Q: A glutamine on one strand of a DUF306 domain-containing protein from Flavobacteriales touches two loops of a nanobody.

That protein is the target: MKKLITLWLCIACISVWGQSDESDQLDYGFNGIWNSGNVSLDSLHTCLEVKNGTLASFKMILMLNNGAKVLQFNEAGKCFSDKALEALKTCSEGTQVMFSEVMQVQDNGGRSKVKGKSYIVVQ

The nanobody is the starting binder: QVQLVESGGGLVQAGGSLRLSCAASGRLSNILLMGWFRQAPGKEREIVGAIFSDAYNTYYADSVRGRVTISRDYAQNTVYLQMNSLKPEDTAVYYCAAMKLTDDGDGDEEVGATYWGQGTQVTVSS

Predicted structure:
Amino acid sequence: MKKLITLWLCIACISVWGQSDESDQLDYGFNGIWNSGNVSLDSLHTCLEVKNGTLASFKMILMLNNGAKVLQFNEAGKCFSDKALEALKTCSEGTQVMFSEVMQVQDNGGRSKVKGKSYIVVQ
Amino acid sequence: QVQLVESGGGLVQAGGSLRLSCAASGRLSNILLMGWFRQAPGKEREIVGAIFSDAYNTYYADSVRGRVTISRDYAQNTVYLQMNSLKPEDTAVYYCAAMKLTDDGDGDEEVGATYWGQGTQVTVSS
Repeated sequence: MKKLITLWLCIACISVWGQSDESDQLDYGFNGIWNSGNVSLDSLHTCLEVKNGTLASFKMILMLNNGAKVLQFNEAGKCFSDKALEALKTCSEGTQVMFSEVMQVQDNGGRSKVKGKSYIVVQ
Repeated sequence: QVQLVESGGGLVQAGGSLRLSCAASGRLSNILLMGWFRQAPGKEREIVGAIFSDAYNTYYADSVRGRVTISRDYAQNTVYLQMNSLKPEDTAVYYCAAMKLTDDGDGDEEVGATYWGQGTQVTVSS
């Protein structure tokens, strides 16, 4: 009797864990590259690629001159502003491009933060 | 305002290790990144590395990549710089720095570090 009750409680706990779905998190790509790493900008996309949700806003950060100069671009939606695109077109090899303050739209209409990513420009 | 206080500098042998600490206080909610700069005698100040407010993004200068690690203790508002495999050319004054988030972030503003610590000396002997 006690063993069966204990097994039921354990089964219920396992069922809860096995049935718990973490909400799908938005994922995004930069110029066709979905994971942090190297990126070529030869055919510059005007927007981030997005799946599993809607991107509300993001910040792009350019680390120029080996980190001596930092530019910040606050972008609405998933697409780059003209100024951000101009800056990206002039990036040299080795420039680090980072995305932070990446915000998705939640089902309740609120915003939540998505993991940032970092890229190194290659030729 | 934000105050930054460095500690952990000193004399170390080449090949050795040192951990620098930066205690931050004040109004920290508007900080984009915290990081470390260094200045050797007769040289311009250069970035060593930075950790971003999201805690998943870090930056390291090429000269130190693979030898340094930046980490953050959110409970104490402290950023650490772990330096390994130290070389005599790493001898410098090391500064903690912080950069504000910009609210207009359209790339027109060249944003350097907004707040600076007083620096801590690191000397690497051969």

How do they meet?

A: Numbering each chain sequentially, that glutamine is target Q72, against binder CDR1 and CDR3. CDR2 covers target I61, M63 and M98. All structures here are models, and all outcomes are computed from them, not measured.

Q: Each trial edits the template, the best design so far. Does G107→R in CDR3 bind better or worse?

A: Neither; predicted binding is about the same, so the template stays. The glycine's backbone hydrogen bond to target Q72 goes and arginine only grazes the surface, but a new bond from binder T102 to target N74 may compensate.

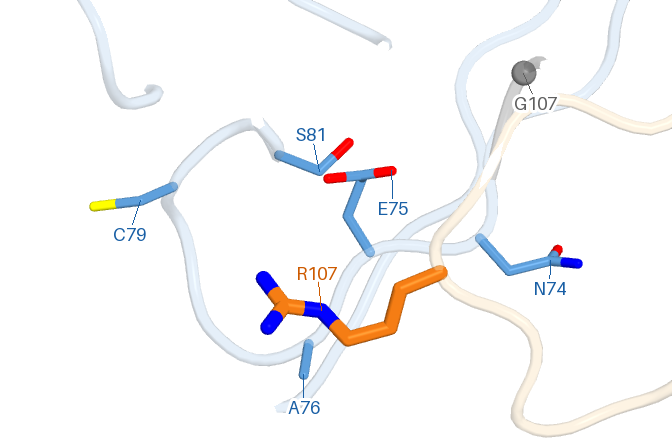
G107→R near target N74, E75, A76 and S81, with old side chains gray, new ones orange and target residues blue. In every panel, a dashed line is a polar contact in that particular model; the text follows the consensus of the predictions, so the two can differ.

Q: Does G105→L + E110→Q, both in CDR3, make the association less stable?

A: Yes, far less stable, as predicted. Binder G105 pairs backbones with target N74, and E110 brushes target V70. The variant has no reliable pose, and neither edit can be singled out.

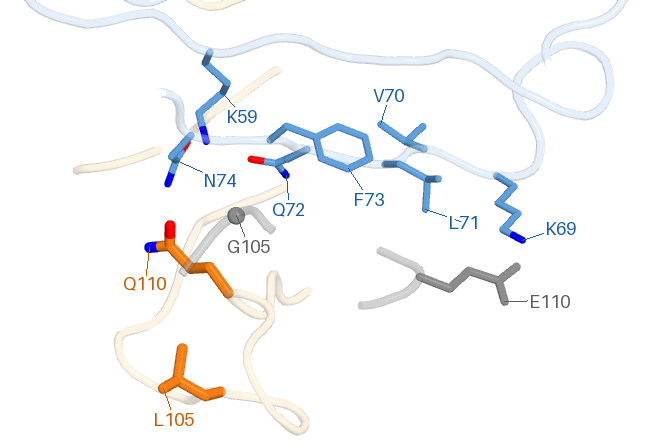
G105→L + E110→Q near target V70, Q72 and N74.

Q: How does A55→D + D106→Y affect the thermodynamic favourability of binding?

A: It is predicted to rise, making this the template. In CDR3, binder 106 trades a salt bridge with target K83 for packing against S57, N74, E75 and A76, a surface that plausibly suits a broad ring. Binder 55, in CDR2, makes no lasting contact either way, though this trial cannot divide the credit.

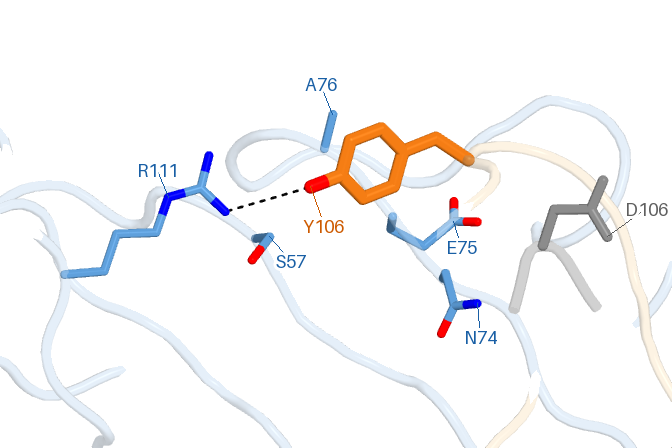
D106→Y beside target S57, N74, E75 and A76.

Q: Would N57→L in CDR2 bind better or worse?

A: Far better, by prediction, and it joins the template. Asparagine only skims target G116 and K117, whereas leucine nestles against both, plus M98, S100 and S118. Burying a nonpolar side chain there probably drives the gain.

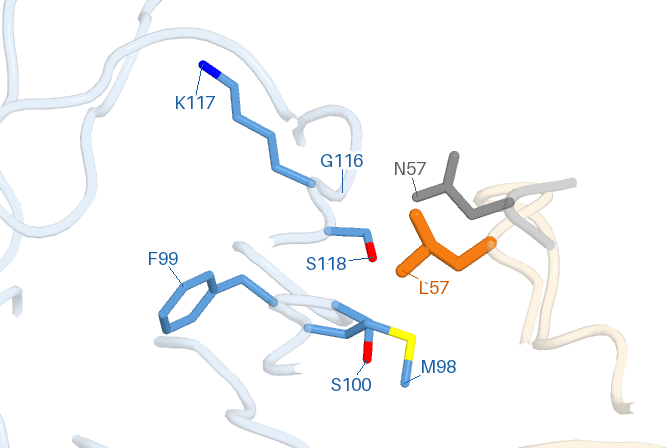
N57→L among target M98, S100, G116, K117 and S118.

Q: Does D54→S in CDR2 destabilise the association?

A: Yes, predicted stability falls sharply. Aspartate hardly reaches target K113, while serine hydrogen-bonds to target E101. However, binder L101 loses target E101, and binder T102 loses backbone bonds to K59 and N74, so the new bond may come at CDR3's expense.

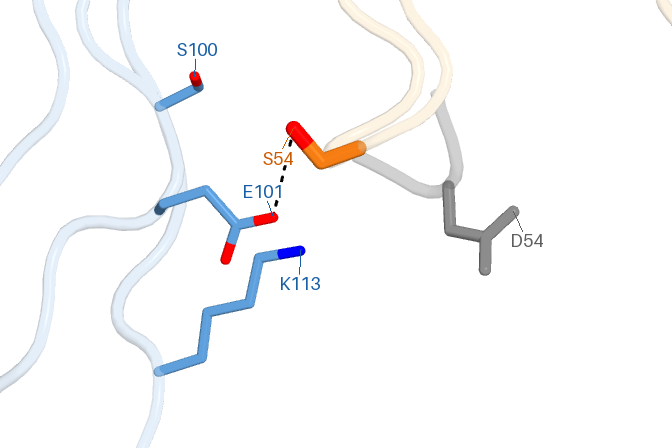
D54→S near target S100, E101 and K113.

Q: What does L101→I + Y106→M in CDR3 do to favourability?

A: It drops steeply in the prediction. Binder 101 leaves target K59 and E101 for Q72, and methionine keeps none of the tyrosine's steady packing. Either edit could be responsible.

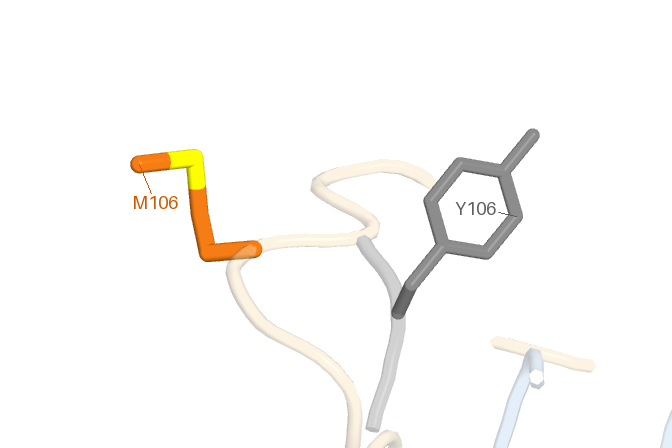
Y106→M, with no target residue close enough to draw.

Q: Is L32→S in CDR1 better or worse for binding?

A: Much worse, the models suggest. Leucine rests on target I61 and Q72; serine, small and polar, holds neither. Binder Y59 also loses its bonds to target N66 and G67, suggesting wider loosening.

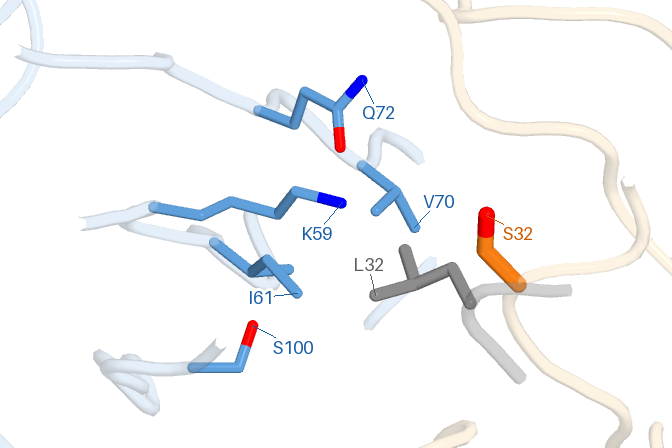
L32→S near target I61 and Q72.

Q: Is the complex less stable with E109→Y in CDR3?

A: Yes, it is predicted to be much less stable. Glutamate lies against target F73, but tyrosine merely brushes A68, K69 and V70. The pose moves and binder L101 loses its packing, perhaps because the ring cannot fit where glutamate sits.

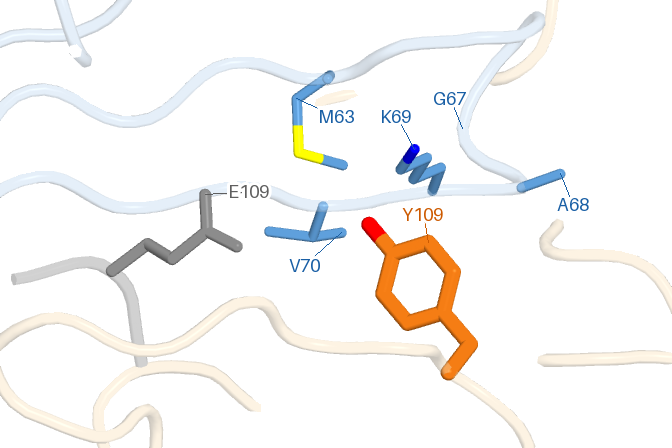
E109→Y near target A68, K69 and V70.

Q: How does favourability respond to L28→T in CDR1?

A: The computed value is about unchanged, and the template stays. Neither side chain touches the target consistently, which probably explains the indifference.

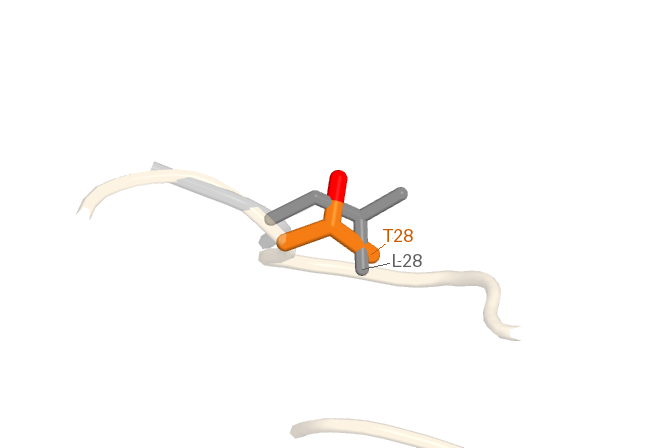
L28→T, with no target residue within drawing range.

Q: I'm considering ordering L32→E. Better or worse?

A: Predicted binding is far worse. Glutamate gives up target I61 and Q72 for a salt bridge with K59; the pose shifts, and binder K100 loses its backbone bond to Q72. Like serine, it suggests this spot needs nonpolar bulk.

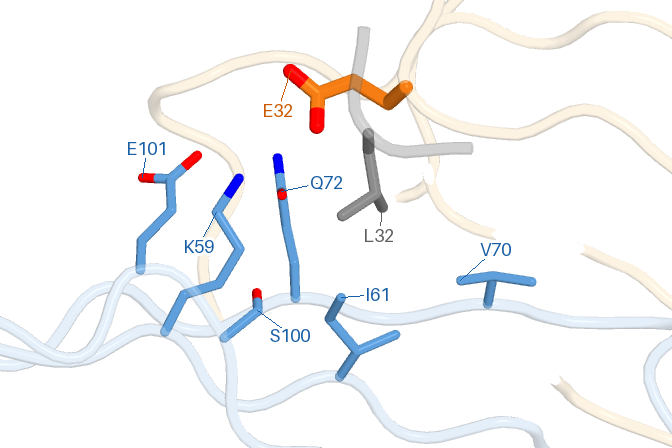
L32→E near target K59, I61 and Q72.

Q: Does F52→L in CDR2 weaken the association?

A: Yes, greatly, in the models. Phenylalanine spans target I61, M63 and M98, while leucine reaches only M98, and CDR3 contacts slip too. This hydrophobic patch seems to need the ring's breadth.

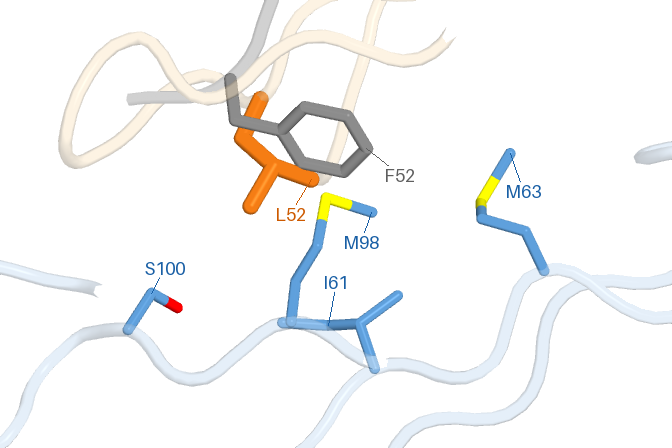
F52→L facing target I61, M63 and M98.

Q: How is favourability affected by D108→T in CDR3?

A: Hardly at all, by prediction, so the edit is not kept. The salt bridge to target K83 gives way to glancing contacts, while binder E109 gains packing on target L71. The bridge appears dispensable.

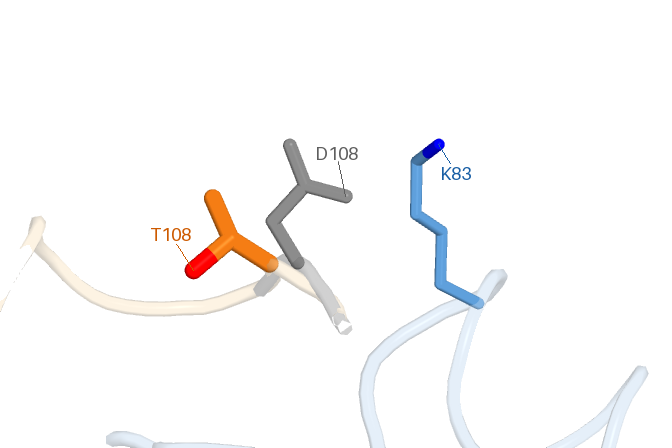
D108→T near target K83.

Q: Does D54→R bind better or worse than the template?

A: Worse; predicted binding drops. Arginine forms a salt bridge with target E101 but brings positive charge near target K113. As with serine, binder 54 engages target E101 while binder L101 loses it, possibly a poor exchange.

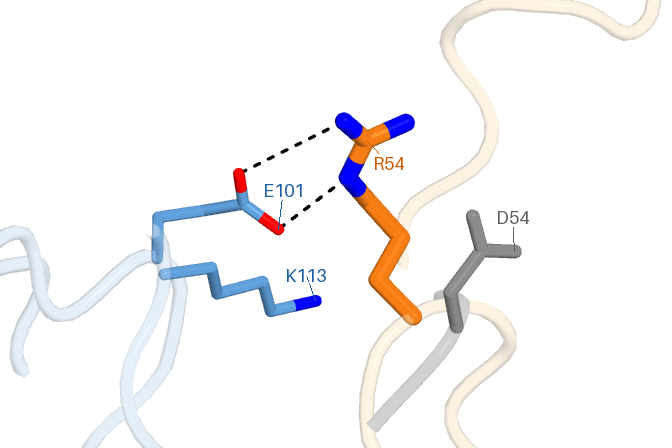
D54→R beside target E101 and K113.

Q: Does T102→W in CDR3 lower stability?

A: Yes, the predicted loss is large. Threonine hydrogen-bonds to target K59, Q72 and N74 through both backbone and side chain. Tryptophan makes no lasting contact, presumably being too big and lacking the hydroxyl.

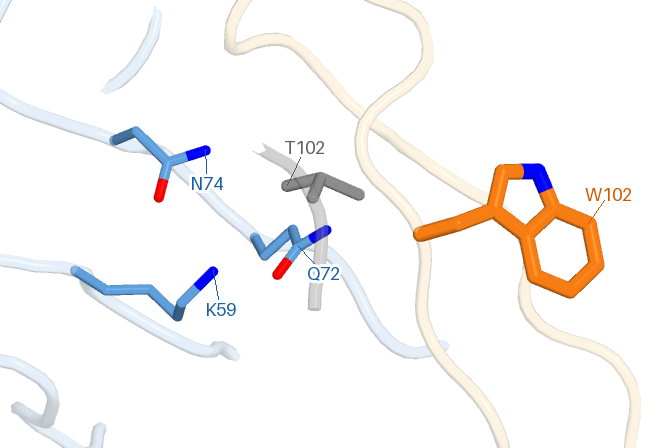
T102→W near target K59, Q72 and N74.

Q: What happens to favourability with D54→S + D108→T?

A: It is expected to fall a long way. Serine again meets target E101, binder L101 again loses it, and the bridge from binder 108 to target K83 goes. The single edits point to D54→S as the main cause.

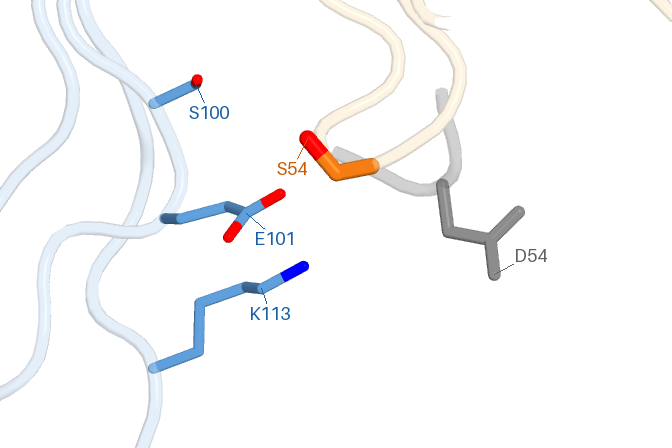
D54→S near target S100, E101 and K113.

Q: Would L101→P bind better or worse?

A: Worse, according to the prediction. Leucine's packing on target K59 and E101 shrinks to a light touch on Q72, and binder L32 loses its contacts. Proline is shorter and constrains the backbone, and either feature could unsettle CDR3.

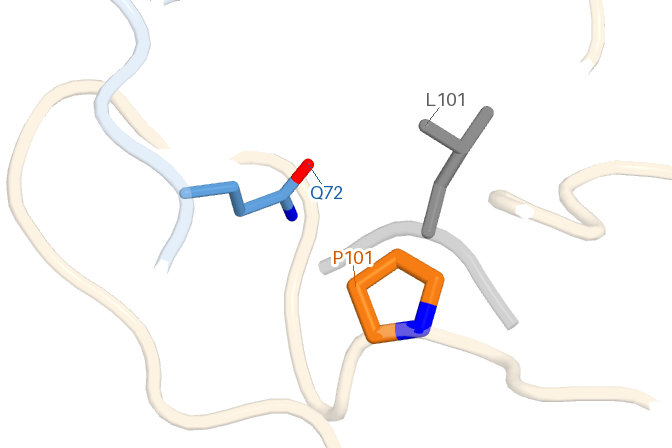
L101→P near target Q72.

Q: Does T102→I make the association less stable?

A: Yes, far less in the models. The bonds to target K59, Q72 and N74 vanish and the pose changes. Isoleucine is branched like threonine and much smaller than tryptophan, so the missing hydroxyl is a likely common cause.

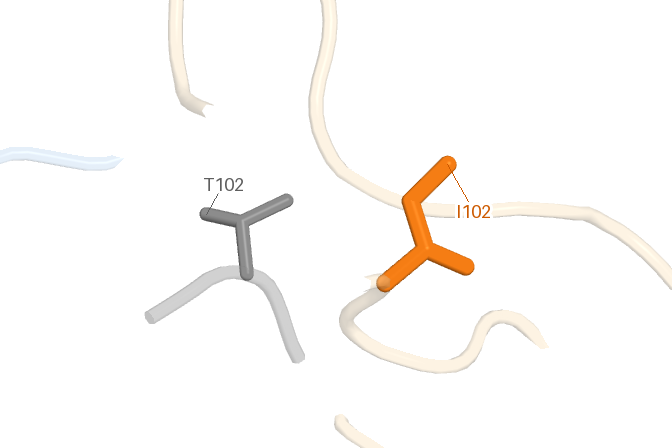
T102→I, with no target residue near enough to show.

Q: How does Y106→L affect favourability?

A: Predicted favourability falls heavily. Of target S57, N74, E75 and A76, leucine retains only N74, and neighbouring CDR3 contacts are lost. Coverage by the tyrosine ring seems to matter more than hydrophobicity alone.

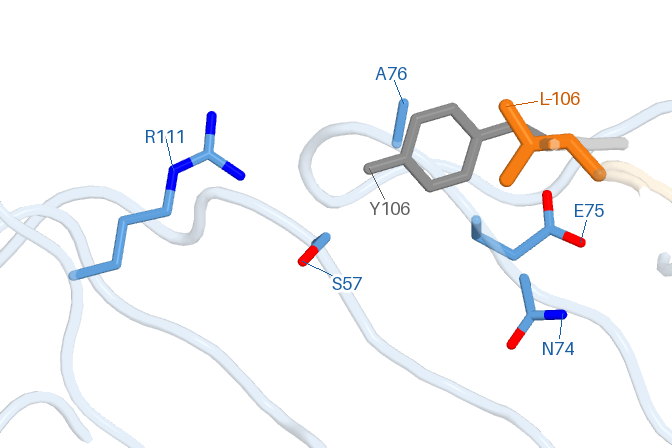
Y106→L beside target S57, N74, E75 and A76.

Q: Which design is best overall?

A: The one carrying A55→D + N57→L + D106→Y, predicted to bind far better than the start, with a confidently modelled interface.

Its sequence is: QVQLVESGGGLVQAGGSLRLSCAASGRLSNILLMGWFRQAPGKEREIVGAIFSDDYLTYYADSVRGRVTISRDYAQNTVYLQMNSLKPEDTAVYYCAAMKLTDDGYGDEEVGATYWGQGTQVTVSS

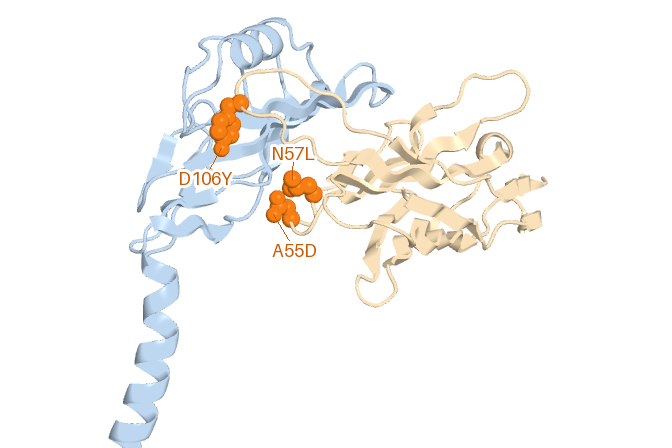
The final complex, with target pale blue, binder pale orange and side chains changed from the start as orange spheres.

Q: What does this target want from a binder?

A: The predictions favour nonpolar packing on its strands: binder L32 on target I61 and Q72, the F52 ring across I61, M63 and M98, and L57 between M98 and the G116–S118 stretch. In CDR3 they favour binder L101 against target K59 and E101, the small hydroxyl-bearing T102 bonded to K59, Q72 and N74, and a broad Y106 over N74 to A76. Binder D54 and E109 are best kept, while 28 and 108 tolerate threonine.

They argue against polar residues at binder 32, leucine in place of the rings at 52 and 106, proline at 101, bulky hydrophobes at 102, and new polar bonds that cost existing packing.